Side-chain swaps in a minibinder against RegX3

The target is the sensory transduction protein RegX3 from Catenulispora. The site lies mainly in its C-terminal part, and takes in a loop, the helix that follows it, nearby strands and the tail of the chain.

Target sequence: MRLVVAGRRDDRVQPALDNALRLDGFAVRRLRADDLPGMAAFSPHAVLLDLGLLDEEALALCERIRRQTEAALVAITARADRGLWIEGRRIGVDDFVVKPYGLTELSTRIRAAVRTPTERPDHLGVGPVVVDAEERRVNVHGQPVVLTRKEFDLLHLLASTPGAVLCRELILRKVWHTTEKSANRTLEVHIATLRAKLGVPDLIRTVRGIGYVADSELPRSIRV

Starting binder, 64 residues: SDAWVFELAAELTPDEREIFLGLYRWFRPQIDPAAGTDPEEARYLRRAMRHTLRVFYRLFKAEQ

Predicted complex (target, then binder):
């Protein structure tokens, strides 16, 4: 099994880690995290990426790597951050391992990520709203809510991108497959109906002049 | 550092790039310390900006 081991910063060599992974049957190549051509040329089954702190730049790096390879992506972090951890999973980070870790645990997680490619969760949650993409079902506080096809597709798009401000043009392209500005009224009606059916105040917010955001954690002080 | 924004934008078509950078220019001034934004609010807006721009990048690239 080919494994790339990379750090966000080239500030240390960890020969004990690399050697332990080799003894456990990995073909290990240590690269700089920004050496995307070298990573592609090795054709890894997995990338083990030491992020240090999980911050916005670390997630940018994960996304660049995700775009360049279908390999399992396992990130090591010094500290958990629930919001950034959730975002990393949505980008396509297959697993997060918080320091300190056991070498056997790490090896097991890497193998699991490779053998079972990340299935994106079919169930998405935003506050009390749970979206089942596979069964096309929605629950609010554990109670089923009946949506039309377009209402479901709209909610699914918003719930798959919690905290993202989606502009009207993008929503119309993705849900209605149109660039016609006349469809803005259709979107407005669907948002109003969706809000009413969900019955969750402030879950879906209008960003004046731009579009909409779904988030259960938006600070009330944000002037949208 | 916001270098990642311009790196992603360079991979988009001109029309997609205009939408993408328009969102960045909407978020960025509100995060600037000179705006006087509460630190917790600024931290949320920075995460929201990153998440928004990444979502747009993925969706635009999926259409290519």
């Amino acid at each position: 099994m080919r494994l790339v081991v990379a750090g966000r910063r080239d500030d240390r060599v960890q020969p004990a880690l690399d050697n332990a992974l080799r003894l456990d049957g990995f073909a290990v190549r240590r690269l700089r995290a920004d050496d995307l051509p070298g990573m592609a040329a090795f054709s890894p089954h997995a990338v083990l990426l030491d992020l240090g702190l999980l911050d916005e730049e670390a997630l940018a790096l994960c996304e660049r790597i995700r775009r360049q390879t279908e390999a399992a992506l396992v990130a090591i972090t010094a500290r958990a951050d629930r919001g950034l951890w959730i975002e990393g999973r949505r980008i396509g980070v297959d697993d997060f391992v918080v320091k300190p870790y056991g070498l056997t645990e790490l090896s097991t997680r890497i193998r699991a990520a490779v053998r079972t490619p990340t299935e994106r969760p079919d169930h998405l949650g935003v506050g009390p709203v749970v979206v089942d993409a596979e069964e096309r079902r929605v629950n609010v506080h554990g109670q089923p809510v009946v949506l039309t096809r377009k209402e479901f597709d709209l909610l699914h798009l918003l719930a798959s991108t919690p905290g993202a401000v989606l502009c009207r043009e993008l929503i119309l392209r993705k849900v209605w497959h149109t660039t016609e500005k006349s469809a803005n009224r259709t979107l407005e009606v669907h948002i109003a109906t969706l809000r009413a059916k969900l019955g969750v105040p402030d879950l879906i917010r209008t960003v004046r002049g731009i579009g909409y955001v779904a988030d259960s954690e938006l600070p009330r002080s944000i002037r949208v | 550092s916001d270098a990642w924004v311009f790196e992603l934008a360079a991979e988009l078509t001109p029309d997609e790039r205009e939408i993408f950078l328009g969102l960045y220019r909407w978020f960025r001034p509100q995060i600037d310390p000179a705006a006087g934004t509460d630190p917790e609010e600024a931290r949320y807006l920075r995460r929201a900006m990153r998440h928004t721009l990444r979502v747009f990048y993925r969706l635009f690239k999926a259409e290519q």

Binder helix 3 runs along the target's T161–C167 loop, with one end at the tail around P219 and the other at the helix bearing L170, R173 and K174. Binder helix 2 reaches target strand residues V207 and I210. Nothing here was measured: all structures and outcomes are computed. Each variant is made from, and compared with, the best design so far, called the template.

1. With E11→Q/V55→N, the modelled interface deteriorates sharply. In the template, binder E11 on helix 1 has no stable partner, while V55 on helix 3 rests against target T161 and A164. The variant cannot be placed reliably on the target. A polar amide probably suits that small, largely nonpolar patch poorly, although the paired swaps leave the cause uncertain.

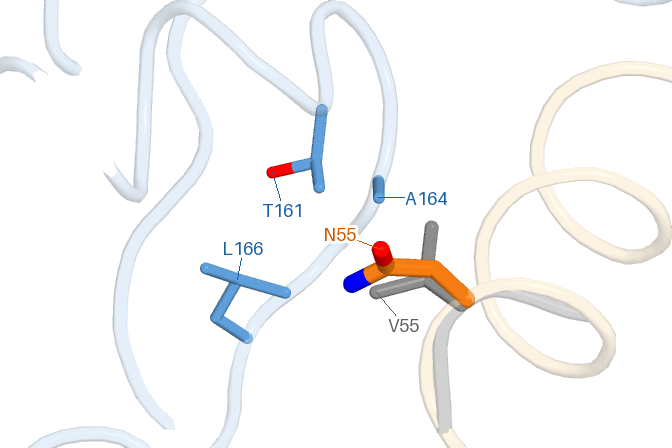
V55→N laid onto the template's pose near target T161, A164 and L166, with the old side chain gray, the new one orange and target residues blue. Here and below, any dashes link polar atoms that lie close in one sampled model; the description keeps to bonds found in a majority of the models.

2. T52→L is predicted to diminish binding greatly. Binder T52, midway along helix 3, lies against target V165 and hydrogen-bonds to its backbone. With leucine, no dependable binding arrangement emerges. Leucine lacks the hydroxyl and is bulkier, so a lost hydrogen bond, crowding or both could be responsible.

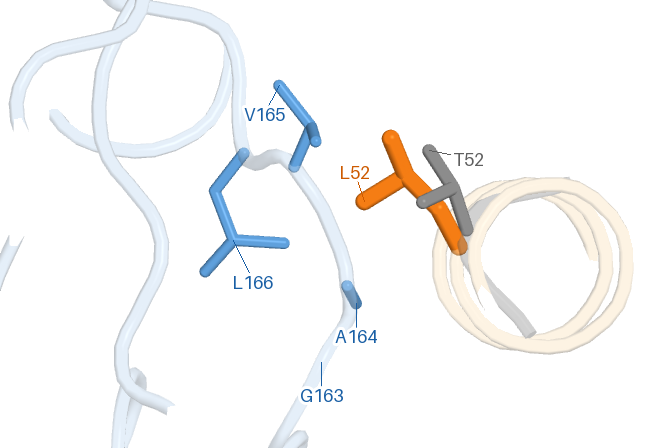
T52→L laid onto the template's pose beside target G163 through L166.

3. F60→L makes the modelled interaction much stronger, and this variant becomes the template. Near the end of binder helix 3, phenylalanine only grazes target L170 and R173, whereas leucine settles against both. The binder shifts: its E41 gains contact with target P219, while its Y44 and F56 lose target I222 and L166, respectively. The benefit may owe as much to this repositioning as to leucine itself.

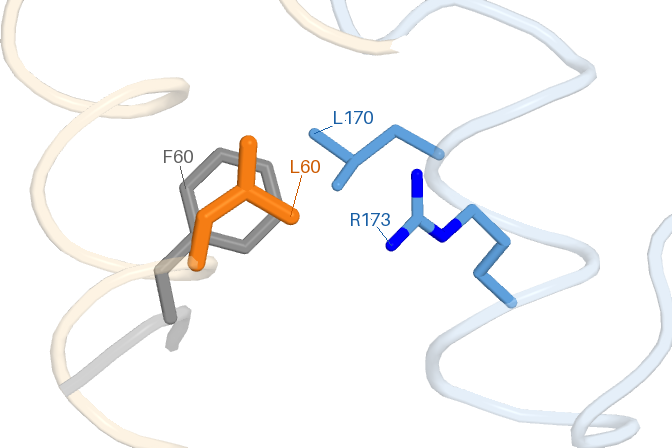
F60→L with target L170 and R173.

4. The modelled interaction gets far weaker with L23→E/Q30→E. Both positions are on binder helix 2, where L23 brushes target C167 and I210, and Q30 just reaches target I222. The variant's placement is too uncertain to assign contacts. Carboxylates are costly to strip of water, so putting them near nonpolar residues is a plausible cause, though neither swap is tested alone.

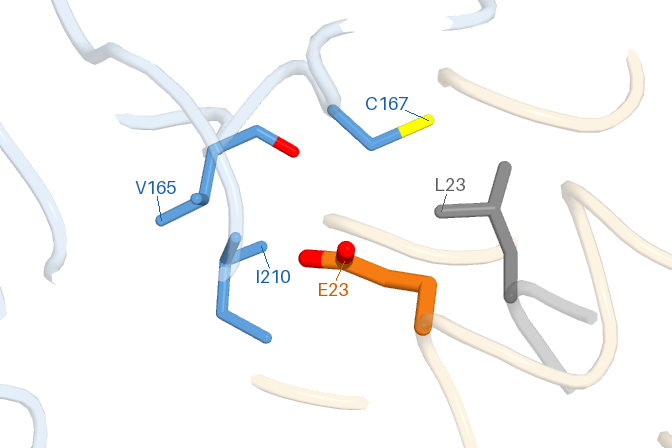
L23→E with target V165, C167 and I210.

5. For I19→R/R58→K, the modelled interface deteriorates severely. Binder I19 on helix 2 touches target C167 and E169; arginine keeps only E169 and brings its positive charge close to target R173. On binder helix 3, R58 skims target E87 and I91, and lysine finds no lasting partner. The pose moves, and binder E63 gains a salt bridge to target R173. Charge repulsion and lost packing at position 19 may outweigh that gain, but the other swap could contribute.

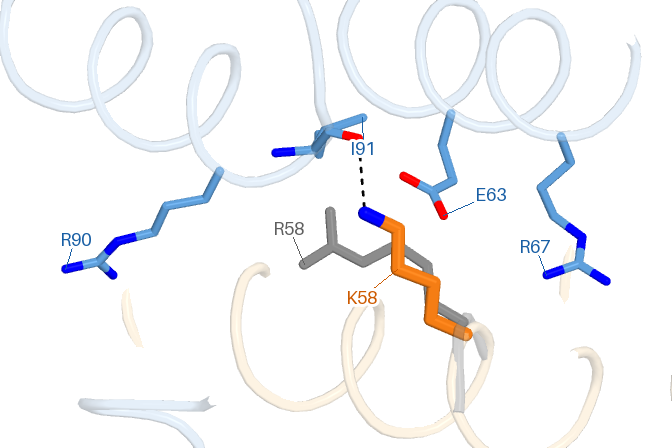
R58→K near target E63, R67, R90 and I91, with the old binder laid onto the new pose.

6. F56→H is predicted to boost binding and is carried forward. Binder F56 on helix 3 sits against target C167 and L170. Histidine retains L170, adds target L166 and hydrogen-bonds to the C167 backbone, although binder E16 loses a salt bridge to target R173. Histidine likely fits because it offers both a flat ring for packing and a nitrogen for the loop's backbone.

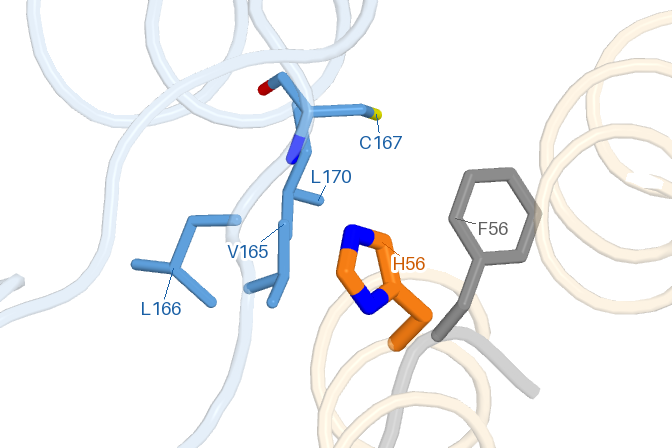
F56→H with target V165, L166, C167 and L170.

7. With L45→V/A48→L, the modelled interface improves, giving a new template. On binder helix 3, position 45 trades target I222 for P219, and position 48 trades target L218 for V165 and P219. The binder resettles, and its E41 now touches target R220 and hydrogen-bonds to the backbone of R220 and S221. Shrinking one side chain while enlarging its neighbour a turn away may seat the helix better between loop and tail. The credit belongs to the pair.

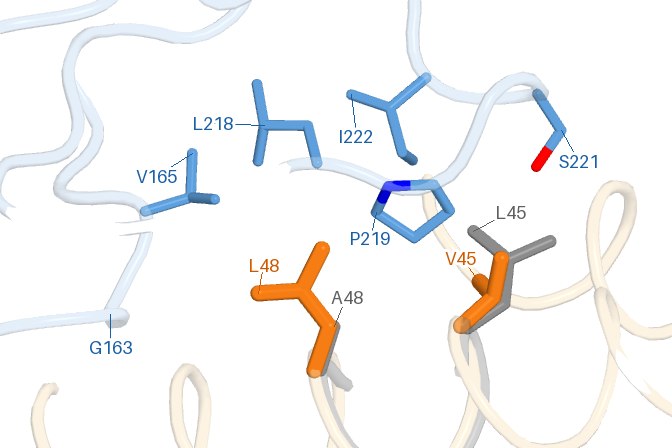
L45→V/A48→L near target V165, L218, P219 and I222, with the old binder laid onto the new pose.

8. The modelled interaction gets stronger with E16→Q/L23→V, and both helix 2 swaps join the template. Binder residue 16 only grazes target R173, before and after. Binder L23 contacts target C167, while valine reaches I210 too. Elsewhere, binder W26 gains a hydrogen bond to the target's R208 backbone, and target R173 acquires a salt bridge from binder D15 and packing from binder E63. The compact valine may help helix 2 meet the strands, but its share cannot be separated.

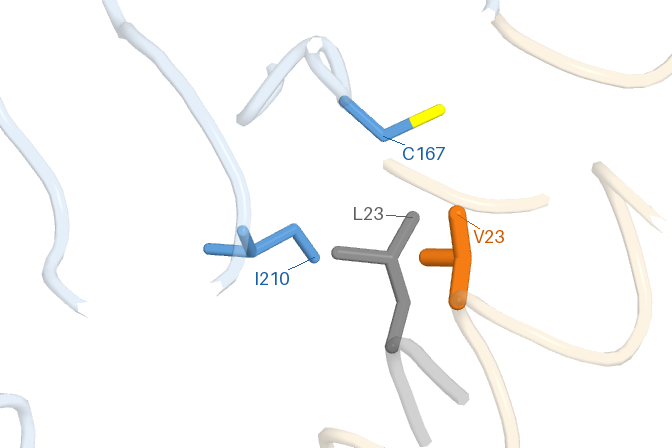
L23→V with target C167 and I210.

9. L8→Y leaves predicted binding about the same, so the template stands. Binder L8 on helix 1 has no consistent target contact, whereas tyrosine leans on target R67. Meanwhile, binder Y44 loses target L218 and binder L48 loses target P219. The gain at the edge and the losses at the tail may cancel.

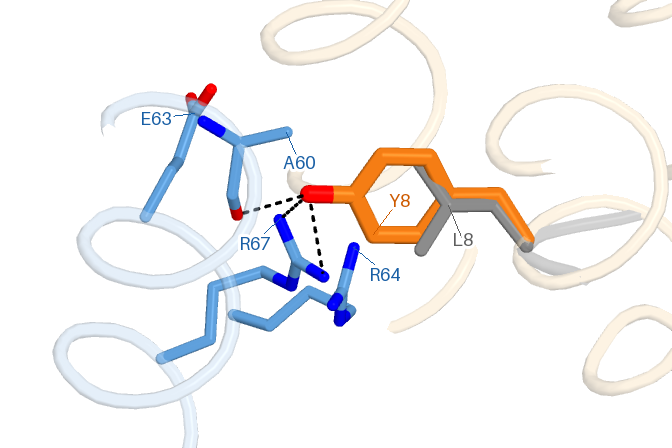
L8→Y near target A60, E63, R64 and R67, with the old binder laid onto the new pose.

10. E11→D/F27→N is predicted to diminish binding drastically. The shorter acid at binder position 11 loses the salt bridge to target R115, and asparagine on helix 2 loses F27's faint contact with target I222. Binder V23 also parts from target I210, and binder W26 from target I222 and the R208 backbone, although binder L48 picks up I222. These wider losses suggest that F27 supports helix 2, though the pairing prevents a firm attribution.

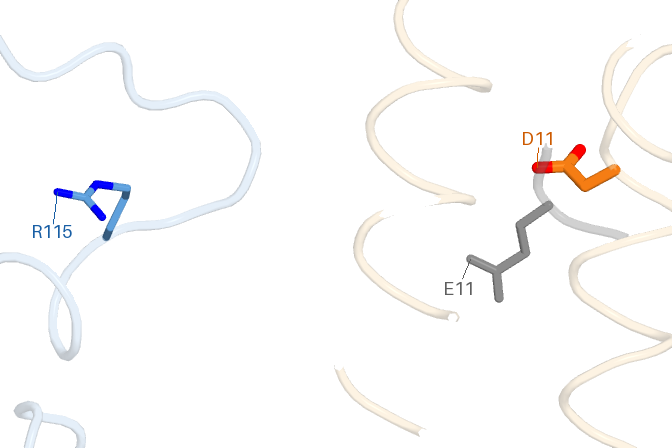
E11→D with target R115.

11. With T52→S, the modelled interface holds steady, and threonine stays. Serine preserves both the contact with target V165 and the hydrogen bond to its backbone, and binder F27 now touches V165 as well. Set beside the leucine result, this suggests that position 52 needs a small hydroxyl-bearing side chain, with the methyl group optional.

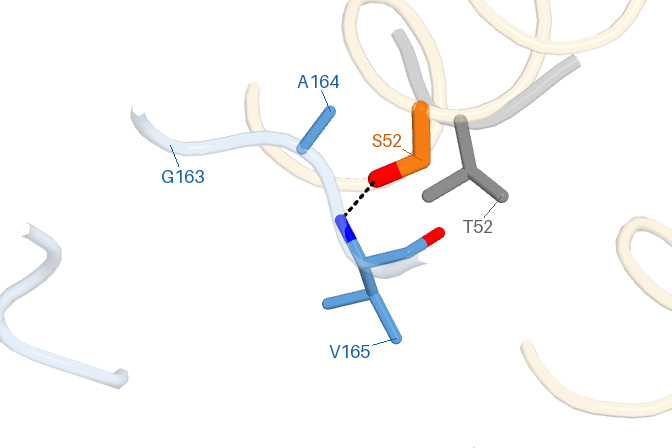
T52→S with target G163, A164 and V165.

12. Y44→V makes little difference to the modelled interaction and is not kept. Binder Y44 on helix 3 lies across target L218 and P219 and hydrogen-bonds to the target's E217 backbone. Valine retains only P219, so tyrosine's additional contacts appear dispensable.

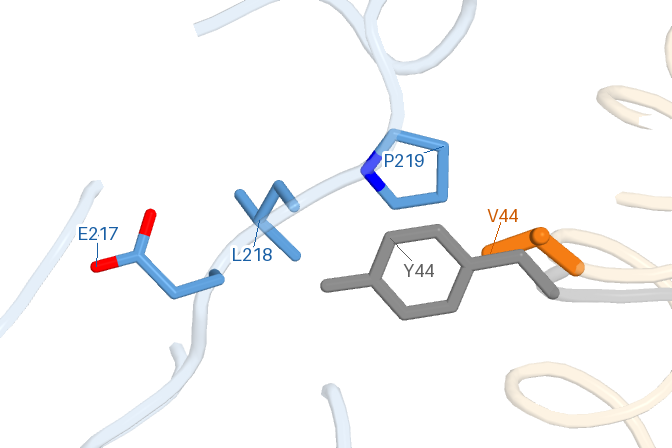
Y44→V with target E217, L218 and P219.

13. Predicted binding is essentially unchanged by L60→F, and leucine remains. Binder L60 now contacts only target L170. Phenylalanine reaches both L170 and R173, while binder E63 loses its packing against target R173. The contacts do not explain why undoing the large gain of variant 3 costs so little; the intervening swaps may have made this position more tolerant.

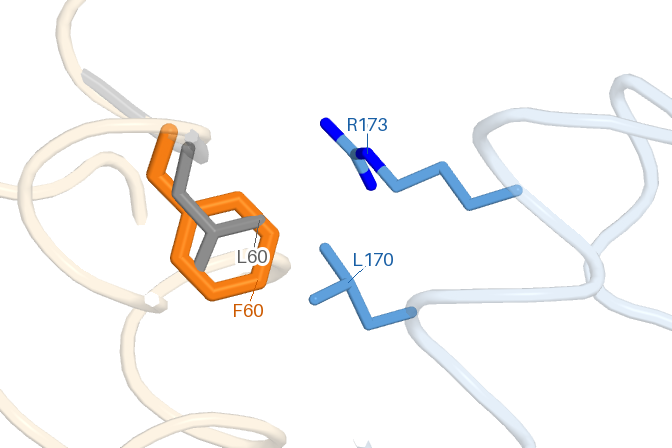
L60→F near target L170 and R173, with the old binder laid onto the new pose.

14. E41→D/R54→N leaves the modelled interface about as good as before, and neither helix 3 swap is adopted. Aspartate keeps binder E41's hydrogen bonds to target R220 and S221 and its packing with P219 and R220, losing only the packing with S221. Asparagine gives up binder R54's hydrogen bond to the target's V114 backbone, apparently at little cost.

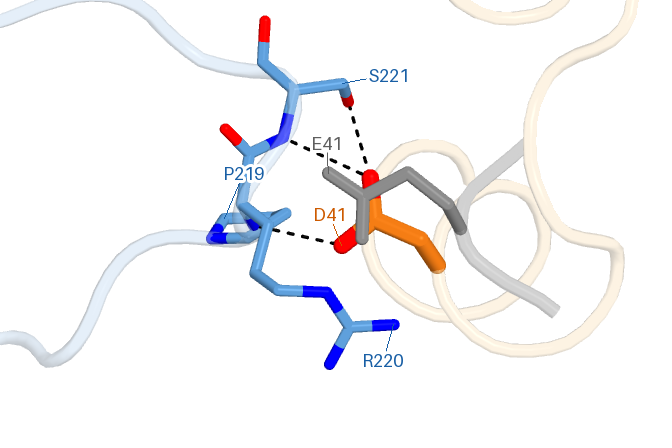
E41→D with target P219, R220 and S221.

15. After E11→W, the modelled interaction is about as strong, and the template is retained. The pose shifts, binder E11's salt bridge to target R115 disappears, and tryptophan finds no regular partner. That bridge therefore seems unnecessary, which points toward F27→N as the likelier cause of the loss in variant 10.

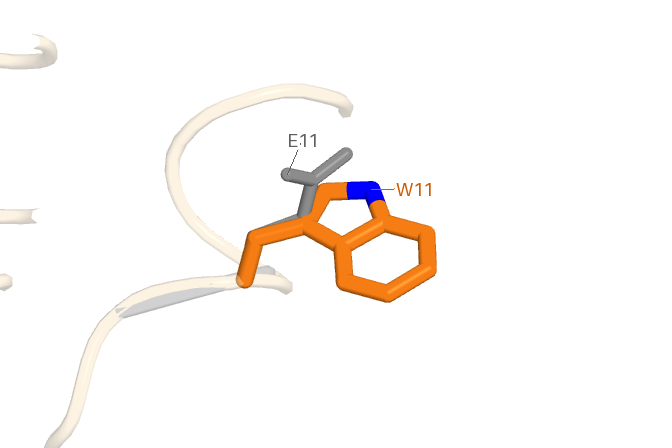
E11→W, with the old binder laid onto the new pose and no target residue close enough to draw.

16. E11→R/Q16→I has no appreciable effect on predicted binding and is set aside. Binder residue 11 exchanges its salt bridge with target R115 for one with target E57, but approaches the like charge of target R8. Binder residue 16 still just brushes target R173. In the shifted pose, binder Y57, R58 and K61 engage target E56, E63 and A60, respectively. Binder L59 loses its backbone hydrogen bond to target K174, and binder E63 lets go of target R173, so gains and losses plausibly balance.

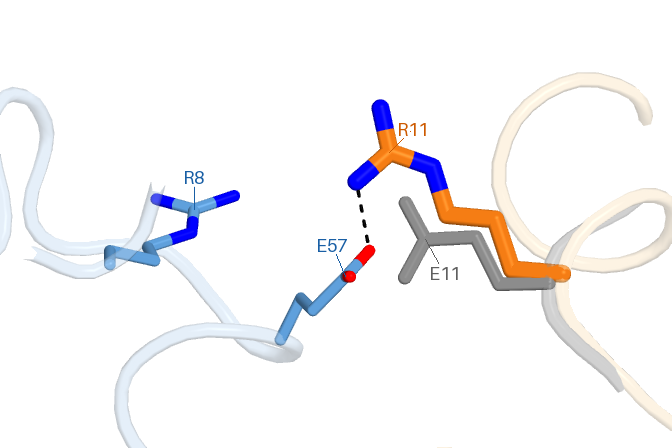
E11→R near target R8 and E57, with the old binder laid onto the new pose.

The best design is variant 8, which carries E16→Q/L23→V/L45→V/A48→L/F56→H/F60→L. Its interface is confidently modelled, and it is predicted to bind far better than the start.

Final sequence: SDAWVFELAAELTPDQREIFLGVYRWFRPQIDPAAGTDPEEARYVRRLMRHTLRVHYRLLKAEQ

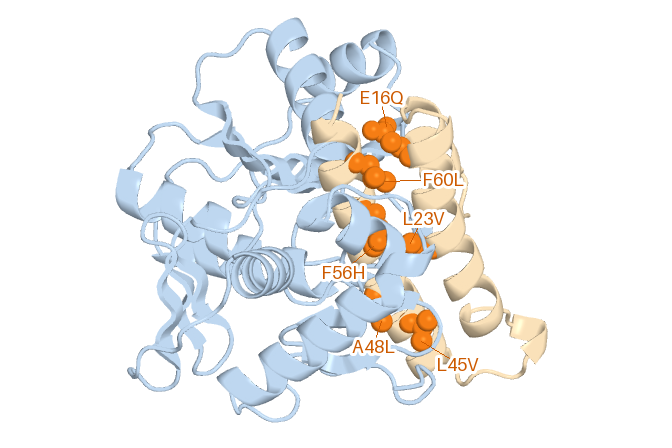
The final complex, with the target pale blue, the binder pale orange and side chains that differ from the start as orange spheres.

The predictions favor a binder whose helix 3 fits closely along the target's T161–C167 loop and hydrogen-bonds to its backbone. In the binder, that means H51, threonine or serine at 52 and histidine at 56, probably with a compact nonpolar residue at 55. Toward the target's tail, they favor binder V45 and L48 together, with either acid at 41. Against target L170, binder position 60 takes leucine, or phenylalanine once the other swaps are present.

On binder helix 2, the predictions favor nonpolar side chains at 19, 23 and 27, alongside W26 on the target's strands. Binder positions 8, 11, 16, 44 and 54 look more permissive. The clearest thing to avoid is a bulky residue without a hydroxyl at 52. Paired swaps also caution against asparagine at 27 or 55, acids at 23 and 30, and a positive charge at 19 beside target R173.